Client: The target is the KOW domain-containing protein from Ostreococcus mediterraneus: MGLLRNRKKSATKNETSIKHTSHMVGTIMRTPSALNGCAKSKYEVLHVHDGMARVRPLGMDQELHISVDKLLTVVPAIGGRVRVLKGRCAGSIGKVVELDVRTQKLRVSLENGQDTQESEEKFTFHEVSKLFENSSTD

My starting minibinder is: MKRVLVNINGTIIEIEESQLLEVFEIAKREGPYEYQLAFYDPDDDDSGDIVVGWFRLKDLEILQ

Predicted structure:
């Protein structure tokens, strides 16, 4: 696996990263490394308020609060489901149909059914995140 | 196609040297950037999940 490059100047203007953060609720996000003695680094996002996320480490019942700025998106393998976090399609759910790791872009078949020719949209990896799916539900 | 190990904020990944050199060339020409990194999750290699994060060049350590 190689380094994937999207260049972004160091900037003091990170306020736009908070926009649409409510769409990350119900997704899986990751920290760069495990935090606070937790053995896991992937979390279900339960709630977002004022730049802070309440999260649950996968497979555990405990809850933590983590700054939204420390959460990284998670892109599943082809066939996995994602939620769009920002942009025109924010809030939409879809299935990954194509990945280009080199350019950090993916194609998603959005789950709205009636617009089959327009249901596939392209996103960058940071614009989506893997949908949390509770295995105990039928 | 030579690969190198790098440490980014505690996460160790393997990347192509040419990608790293390109990042250094851009930083030299245009000044420091944050670079978006995507890698397979080293803590859950069976999932196929790709993790996406941002790093500054100063936060990257070459481990060869």
């Amino acid at each position: 696996m190689g380094l994937l490059r999207n260049r972004k100047k160091s900037a003091t203007k990170n306020e736009t990263s908070i926009k649409h953060t409510s769409h990350m609720v119900g997704t899986i996000m990751r920290t760069p490394s495990a935090l606070n003695g937790c053995a896991k680094s992937k979390y279900e996002v339960l709630h977002v308020h004022d730049g802070m996320a309440r999260v649950r480490p996968l497979g555990m019942d405990q809850e933590l609060h983590i700054s939204v700025d420390k959460l990284l998106t998670v892109v599943p393998a082809i066939g996995g489901r994602v939620r769009v976090l920002k942009g025109r399609c924010a809030g939409s759910i879809g299935k990954v149909v194509e990945l280009d790791v080199r350019t950090q872009k993916l194609r998603v078949s959005l789950e709205n059914g009636q617009d089959t020719q327009e249901s596939e949209e392209k996103f960058t990896f940071h614009e989506v995140s893997k949908l949390f799916e509770n295995s105990s539900t039928d | 196609m030579k690969r190198v190990l790098v440490n980014i904020n505690g996460t160790i990944i393997e990347i192509e040297e040419s990608q790293l050199l390109e990042v250094f060339e851009i930083a030299k020409r245009e000044g420091p950037y944050e670079y978006q990194l995507a890698f397979y999750d080293p803590d859950d290699d069976d999932s196929g999940d790709i993790v996406v994060g941002w790093f500054r060049l100063k936060d990257l350590e070459i481990l060869q």

Consultant: Every structure and binding effect we discuss is computed rather than measured, however plausible it sounds.

Client: I'm deciding whether to order a mutant with E22→S, E34→S, A38→E and V52→P. Does it bind better or worse than the starting sequence?

Consultant: Worse; predicted binding drops. The edits fall in the binder's helix (22), third strand (34 and 38) and fourth strand (52). Neither sequence has a dependable placement on the target, so contacts can't explain the drop. Proline generally suits strands poorly, but its share here is unknown. The start remains the parent sequence.

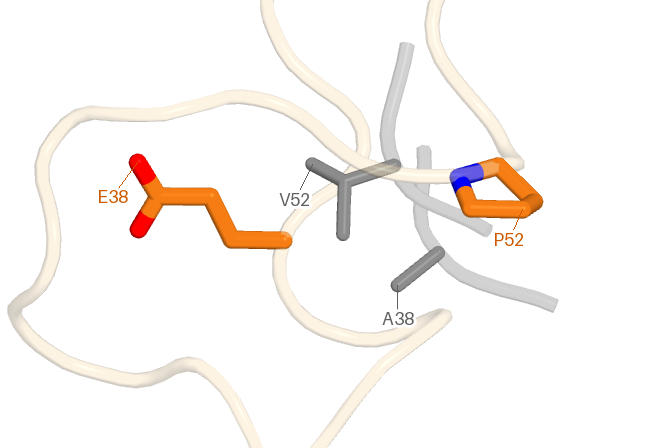
V52→P and A38→E with the old binder laid onto the new pose, old side chains gray and new ones orange; target residues, blue in these close-ups, are too distant to appear. In every panel, a dashed line is a polar contact in that particular model; the discussion ignores those that don't recur across predictions.

Client: Does the mutant with R3→I, Q19→L, D49→N and V51→A hold on to the target more tightly?

Consultant: Seemingly not; its predicted grip loosens. The first strand and the helix become more hydrophobic, a loop loses its negative charge at 49, and a fourth-strand side chain shrinks. The docking is still uncertain, and I can't single out a cause.

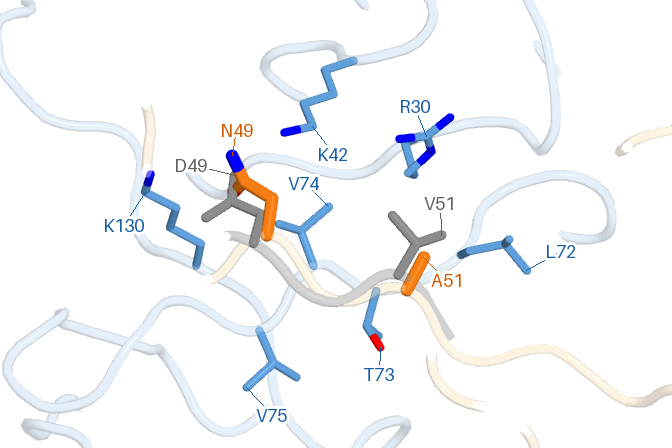
D49→N and V51→A, with target residues including R30, K42, L72 and K130.

Client: If you tried A38→L alone, what outcome would you anticipate?

Consultant: A decline in predicted binding. Leucine adds hydrophobic bulk to the binder's third strand, yet no reliable pose emerges. The decline belongs to this edit, though its structural cause is unclear.

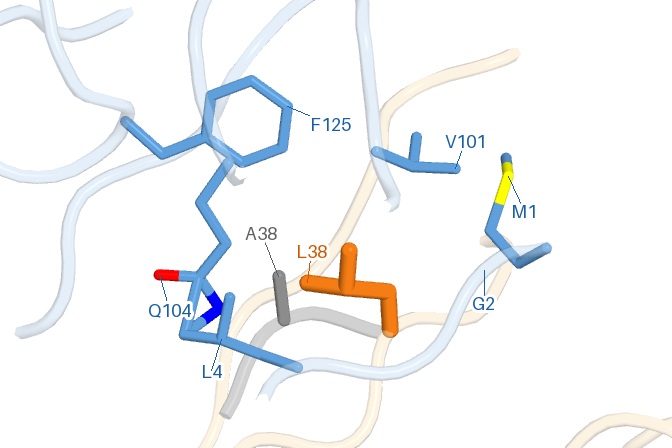
A38→L, with target residues including V101, Q104 and F125.

Client: What would you expect from I26→Q, F39→I, D44→Y and I50→W?

Consultant: Weaker binding, the model suggests. Helix position 26 turns polar, strand position 39 loses its ring, and large aromatics arrive at loop position 44 and strand position 50. With the complex still unresolved, I can't tie any of that to a contact.

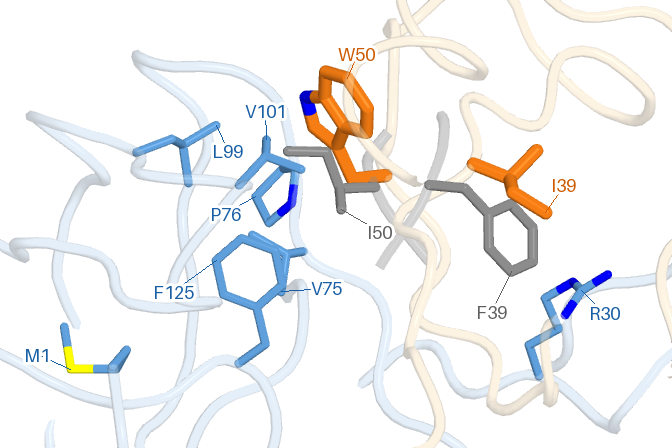
I50→W and F39→I, with target residues including V75, L99, V101 and F125.

Client: Would E22→W, L37→I, I50→N and V51→M disrupt binding?

Consultant: Yes, predicted binding suffers. The helix trades a charge for a large ring, the third strand gets a differently branched side chain, and the fourth gets a polar residue beside a flexible methionine. Again there is no trustworthy pose to interpret.

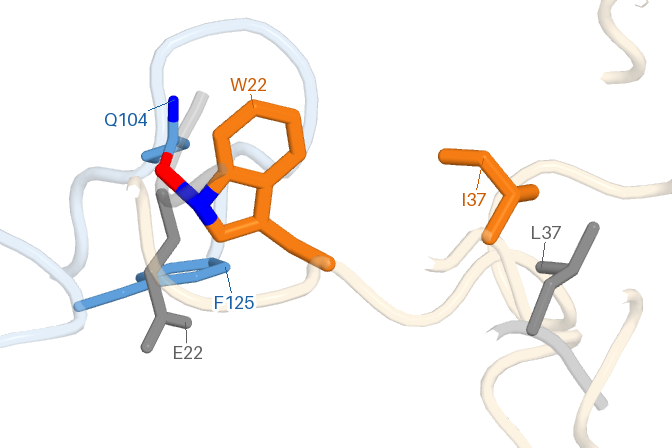
E22→W and L37→I with the old binder laid onto the new pose, alongside target Q104 and F125.

Client: Would E14→S, F39→L, Y40→L and D49→H be a step backward?

Consultant: Yes, modelled binding worsens. These remove acids from the second strand and a loop, and aromatic rings from the third strand. The binder's position stays undetermined, so the reason does too. The parent sequence is still the start.

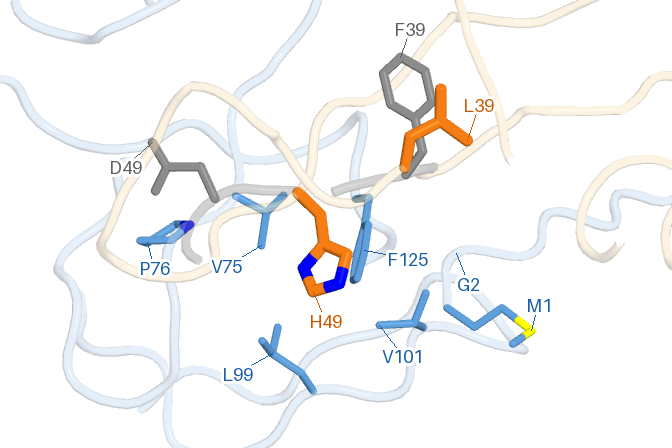
D49→H and F39→L, with target residues including V75, P76, V101 and F125.

Client: Suppose I order Q36→R with W54→M. Is that better or worse than the parent sequence?

Consultant: Better; predicted binding improves, and a credible pose appears. Binder R36, on the third strand, pairs its backbone with that of target L4 and rests against target N6. It also hydrogen-bonds to target H126 and, through its backbone, to target Q104. Binder M54, on the fourth strand, lies against target L72.

Arginine's reach may suit that polar patch, and flexible methionine may fit beside a leucine more easily than tryptophan, but neither edit is isolated. Both enter the parent sequence.

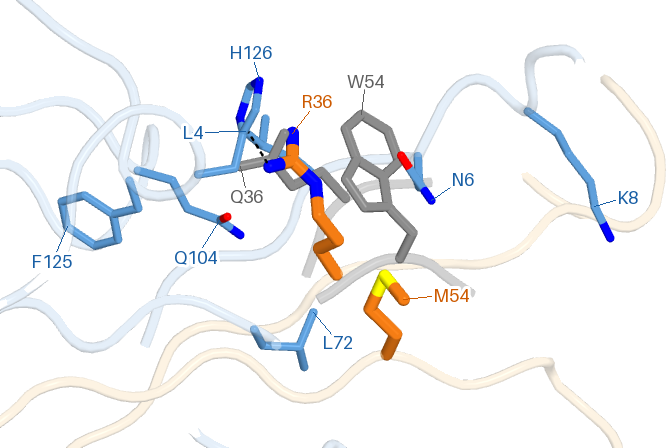
Q36→R and W54→M, with target residues including L4, N6, L72, Q104 and H126.

Client: Does the V23→S mutant hold on more tightly?

Consultant: Seemingly yes, going by the prediction. In the binder's helix, V23 sits against target L3, whereas S23 only grazes target Q104. The pose shifts, and binder Y35 and R36 let go of target L4, R5 and N6. In exchange, binder S18 hydrogen-bonds to target R102, binder Q19 leans on that arginine, and binder E22 meets target T103.

My inference is that losing a hydrophobic side chain frees the helix from the target's N-terminal stretch and lets it settle beside the polar residues around R102. S23 is kept.

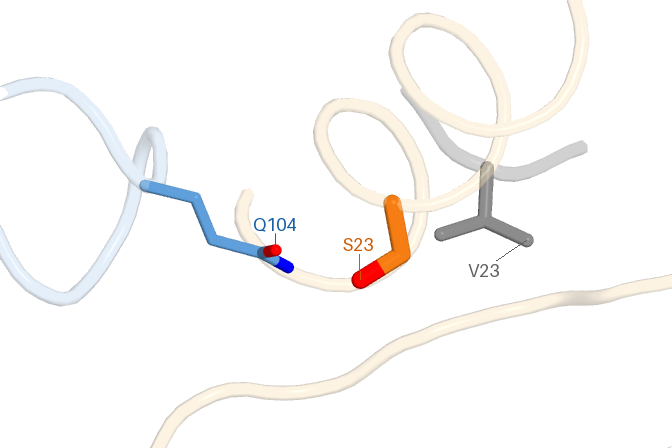
V23→S with the old binder laid onto the new pose, alongside target Q104.

Client: What would you anticipate for E16→P with G48→N?

Consultant: A steep decline in predicted binding. Binder E16, on the second strand, forms a salt bridge with target R102, while P16 finds no lasting partner here. In the loop, G48 brushes target V75, P76 and A77, and N48 brushes just V75 and A77.

The helix also loses the S18 and Q19 contacts with target R102, and binder E22 moves from target T103 to R102. A weakened hold around that arginine may be the cost, but this pair can't show which edit is responsible. Neither is carried forward from this mutant.

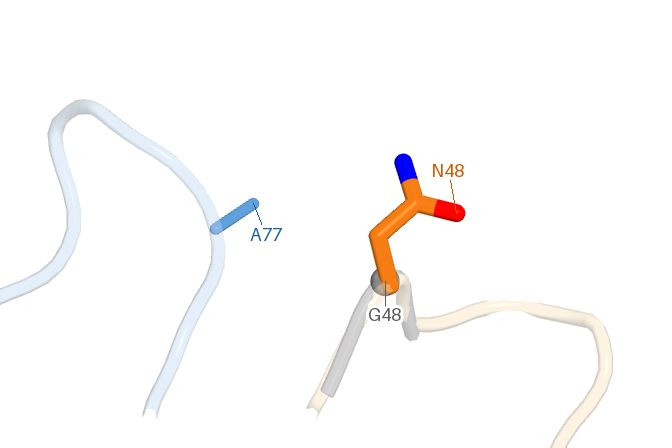
G48→N, with target A77.

Client: What would you expect if I applied I26→T, D44→N and V52→A?

Consultant: Likely weaker binding, as modelled. The binder's helix loses the packing of I26 against target Q104, and its loop loses the salt bridge from D44 to target K42; neither replacement keeps a steady contact. Position 52 stays against target F125, but its backbone hydrogen bonding switches from target R30 to T73.

The pose moves, bringing binder D41 and D43 into salt bridges with target R30, while binder E22 leaves target T103 and binder I50 leaves target L99. The losses apparently outweigh the gains, so the parent sequence stands.

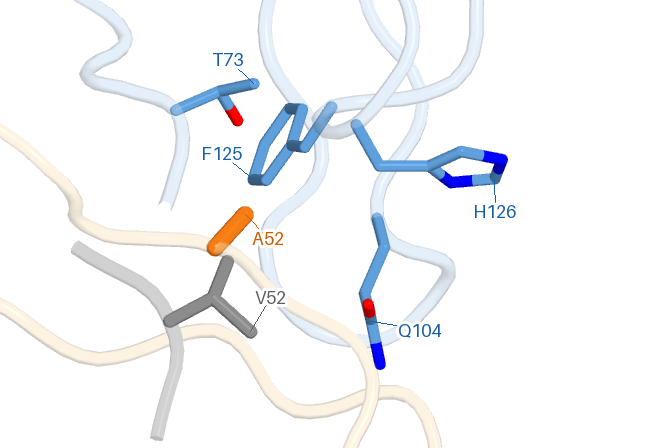
V52→A, with target T73, Q104, F125 and H126.

Client: Would S18→K, P32→S, Y35→I and V52→S disrupt binding?

Consultant: No, they enhance predicted binding. Binder S52 pairs backbone to backbone with target T73 and keeps valine's contact with target F125. In the helix, K18 replaces serine's hydrogen bond to target R102 with packing, despite their like charges. Loop position 32 and strand position 35 have no stable target contact before or after.

As the pose shifts, binder Q19 hydrogen-bonds to target Q104 and the backbone of V101, while binder E22 and I26 part from target T103 and Q104. Strand pairing may help, but A52 has it too in a weaker mutant, so I can't credit serine alone. All four edits join the parent sequence.

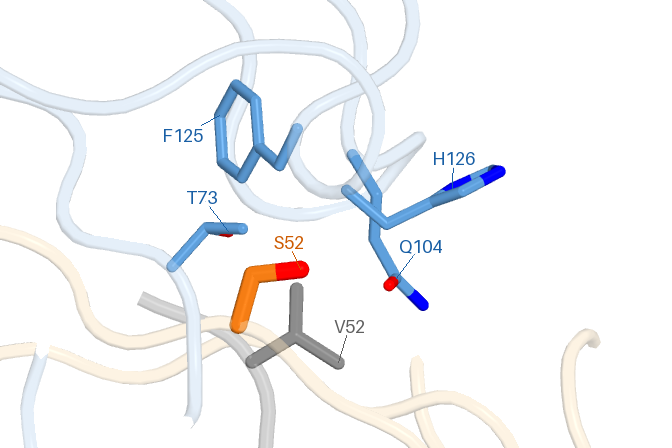
V52→S with the old binder laid onto the new pose, alongside target T73, Q104, F125 and H126.

Client: Would E16→P, D45→P and D46→N be a step backward?

Consultant: No, a predicted step forward. In this parent sequence, binder E16 merely rests on target R102, with no salt bridge to give up. P16 keeps that contact and adds target V101, a reasonable partner for its nonpolar ring. Loop positions 45 and 46 make no steady target contact either way, so any effect is probably indirect.

The gain comes despite losing binder Q19's hydrogen bond to target Q104 and binder E22's salt bridge to target R102. Proline at 16 evidently depends on its context, including the accompanying edits. All three are kept.

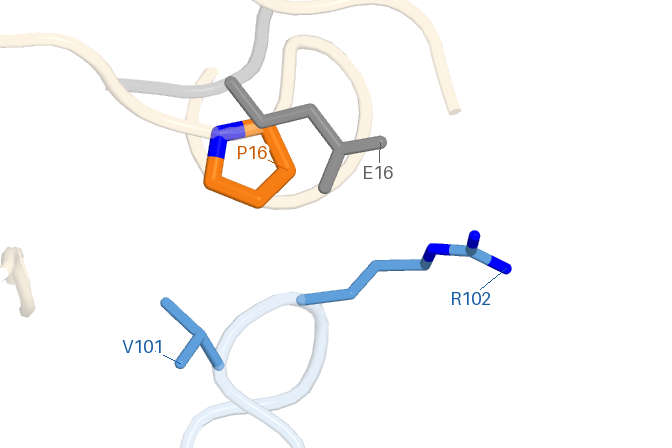
E16→P, with target V101 and R102.

Client: I'm considering ordering D49→L. Does it bind better or worse than the parent sequence?

Consultant: Far worse; predicted binding drops sharply. Binder D49 sits in a loop against target V74 and forms salt bridges with target K42 and K130. With leucine there, the model can no longer place the binder convincingly.

Leucine is similar in size but can't balance the lysines' charge, so I infer that the acid anchors this interface. The earlier mutants with N49 and H49 are consistent with that, though they carry other edits and lack reliable poses. D49 stays.

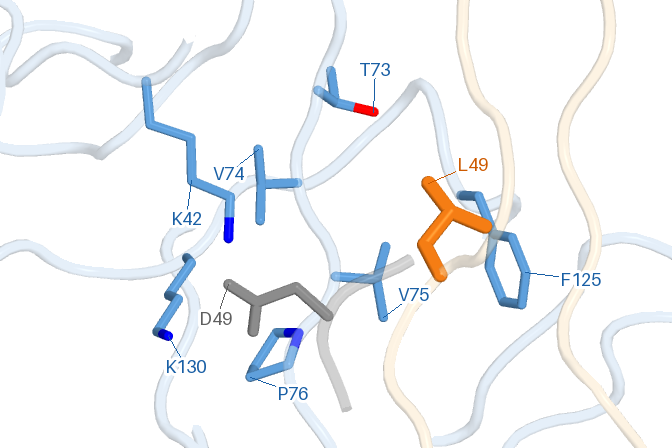
D49→L laid onto the earlier design's pose, with target residues including K42, V74 and K130.

Client: Does the S52→W mutant hold on more tightly?

Consultant: Seemingly not; its computed grip loosens. Tryptophan retains serine's backbone pairing with target T73 and contact with F125, while reaching target H126 and hydrogen-bonding to target Q104. Elsewhere, binder E22 regains its salt bridge with target R102, and binder D43 and D44 gain contacts with target S41 and K42 respectively.

However, packing is lost between binder P16 and target V101, binder R36 and target H126, and binder D49 and target K42. The large ring may nudge the binder out of its better fit despite making more contacts itself. S52 stays.

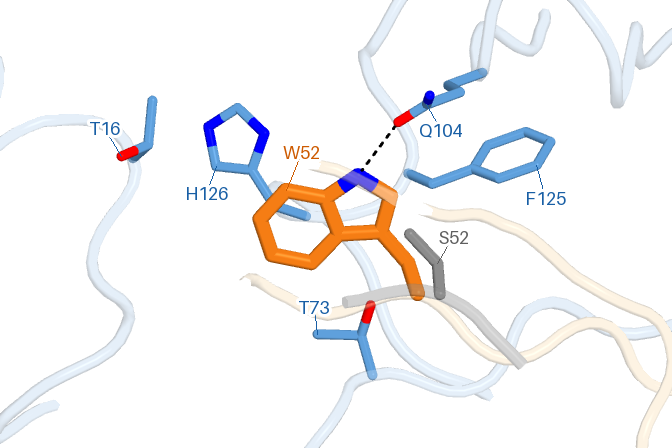
S52→W, with target residues including T73, Q104, F125 and H126.

Client: If you tried G48→N by itself, what would you anticipate?

Consultant: Essentially no change in predicted binding. Either residue in this binder loop only skims target V75, P76 and A77, so the amide seems to add little. That makes N48 a doubtful sole cause of the earlier steep decline, although the parent sequence differs. G48 stays.

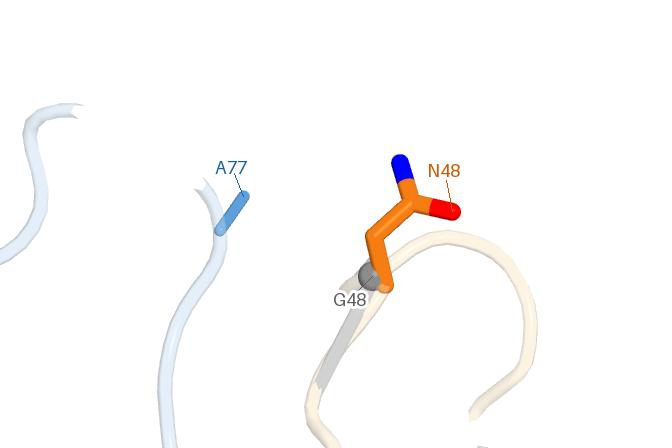
G48→N, with target A77.

Client: What would you expect from F39→Y?

Consultant: Roughly unchanged binding, by the prediction. Binder F39, on the third strand, has no steady target contact, and tyrosine just grazes target L72. Its added hydroxyl appears to find no useful partner, so F39 stays.

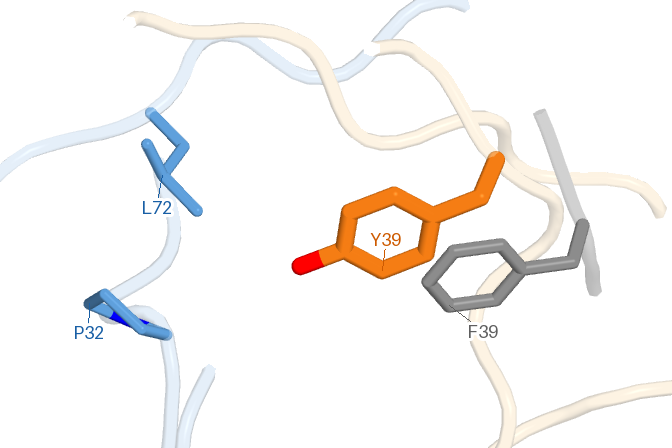
F39→Y, with target P32 and L72.

Client: Which design comes out best overall?

Consultant: The current parent sequence, which carries E16→P, S18→K, V23→S, P32→S, Y35→I, Q36→R, D45→P, D46→N, V52→S and W54→M. It is predicted to bind far better than the start, with a confidently modelled interface: MKRVLVNINGTIIEIPEKQLLESFEIAKREGSYEIRLAFYDPDDPNSGDIVSGMFRLKDLEILQ

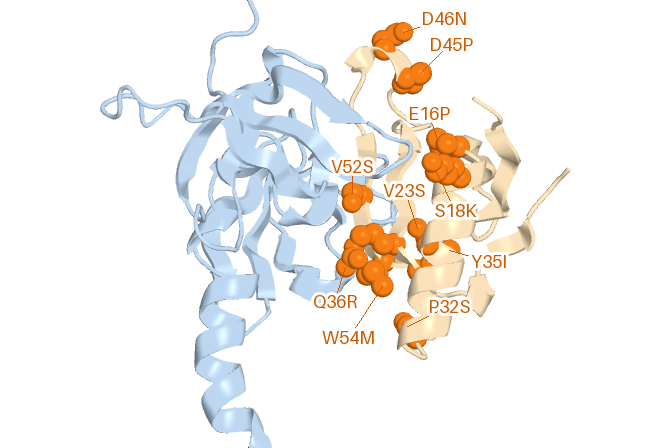
The whole final complex, with the target pale blue, the binder pale orange and side chains that differ from the start as orange spheres.

Client: So what does this target want from a binder?

Consultant: The predictions favor acids facing its basic patch. Binder D49, between target K42 and K130, has the clearest support, while binder D41, D43 and D44 add salt bridges across target R30 and K42.

They also favor a strand that pairs with the target's backbone, binder I50 with target V75 and binder S52 with target T73. Nonpolar side chains cover the neighboring surface: binder P16, Y40 and I50 on target V101, binder A38 and I50 on target F125, and binder V51 and F55 on target L72.

Around target V101 to Q104, they favor hydrogen-bonding side chains on the helix, namely Q19 and a small S23, with binder R36 reaching target H126. Those roles come partly from grouped edits and the modelled pose, so they are less certain.

Avoid removing the charge at 49 or placing a bulky ring at 52, and be wary of enlarging A38. Expect little from asparagine at 48 or tyrosine at 39, and judge an edit by the whole predicted interface, since new contacts at one residue can cost better ones elsewhere.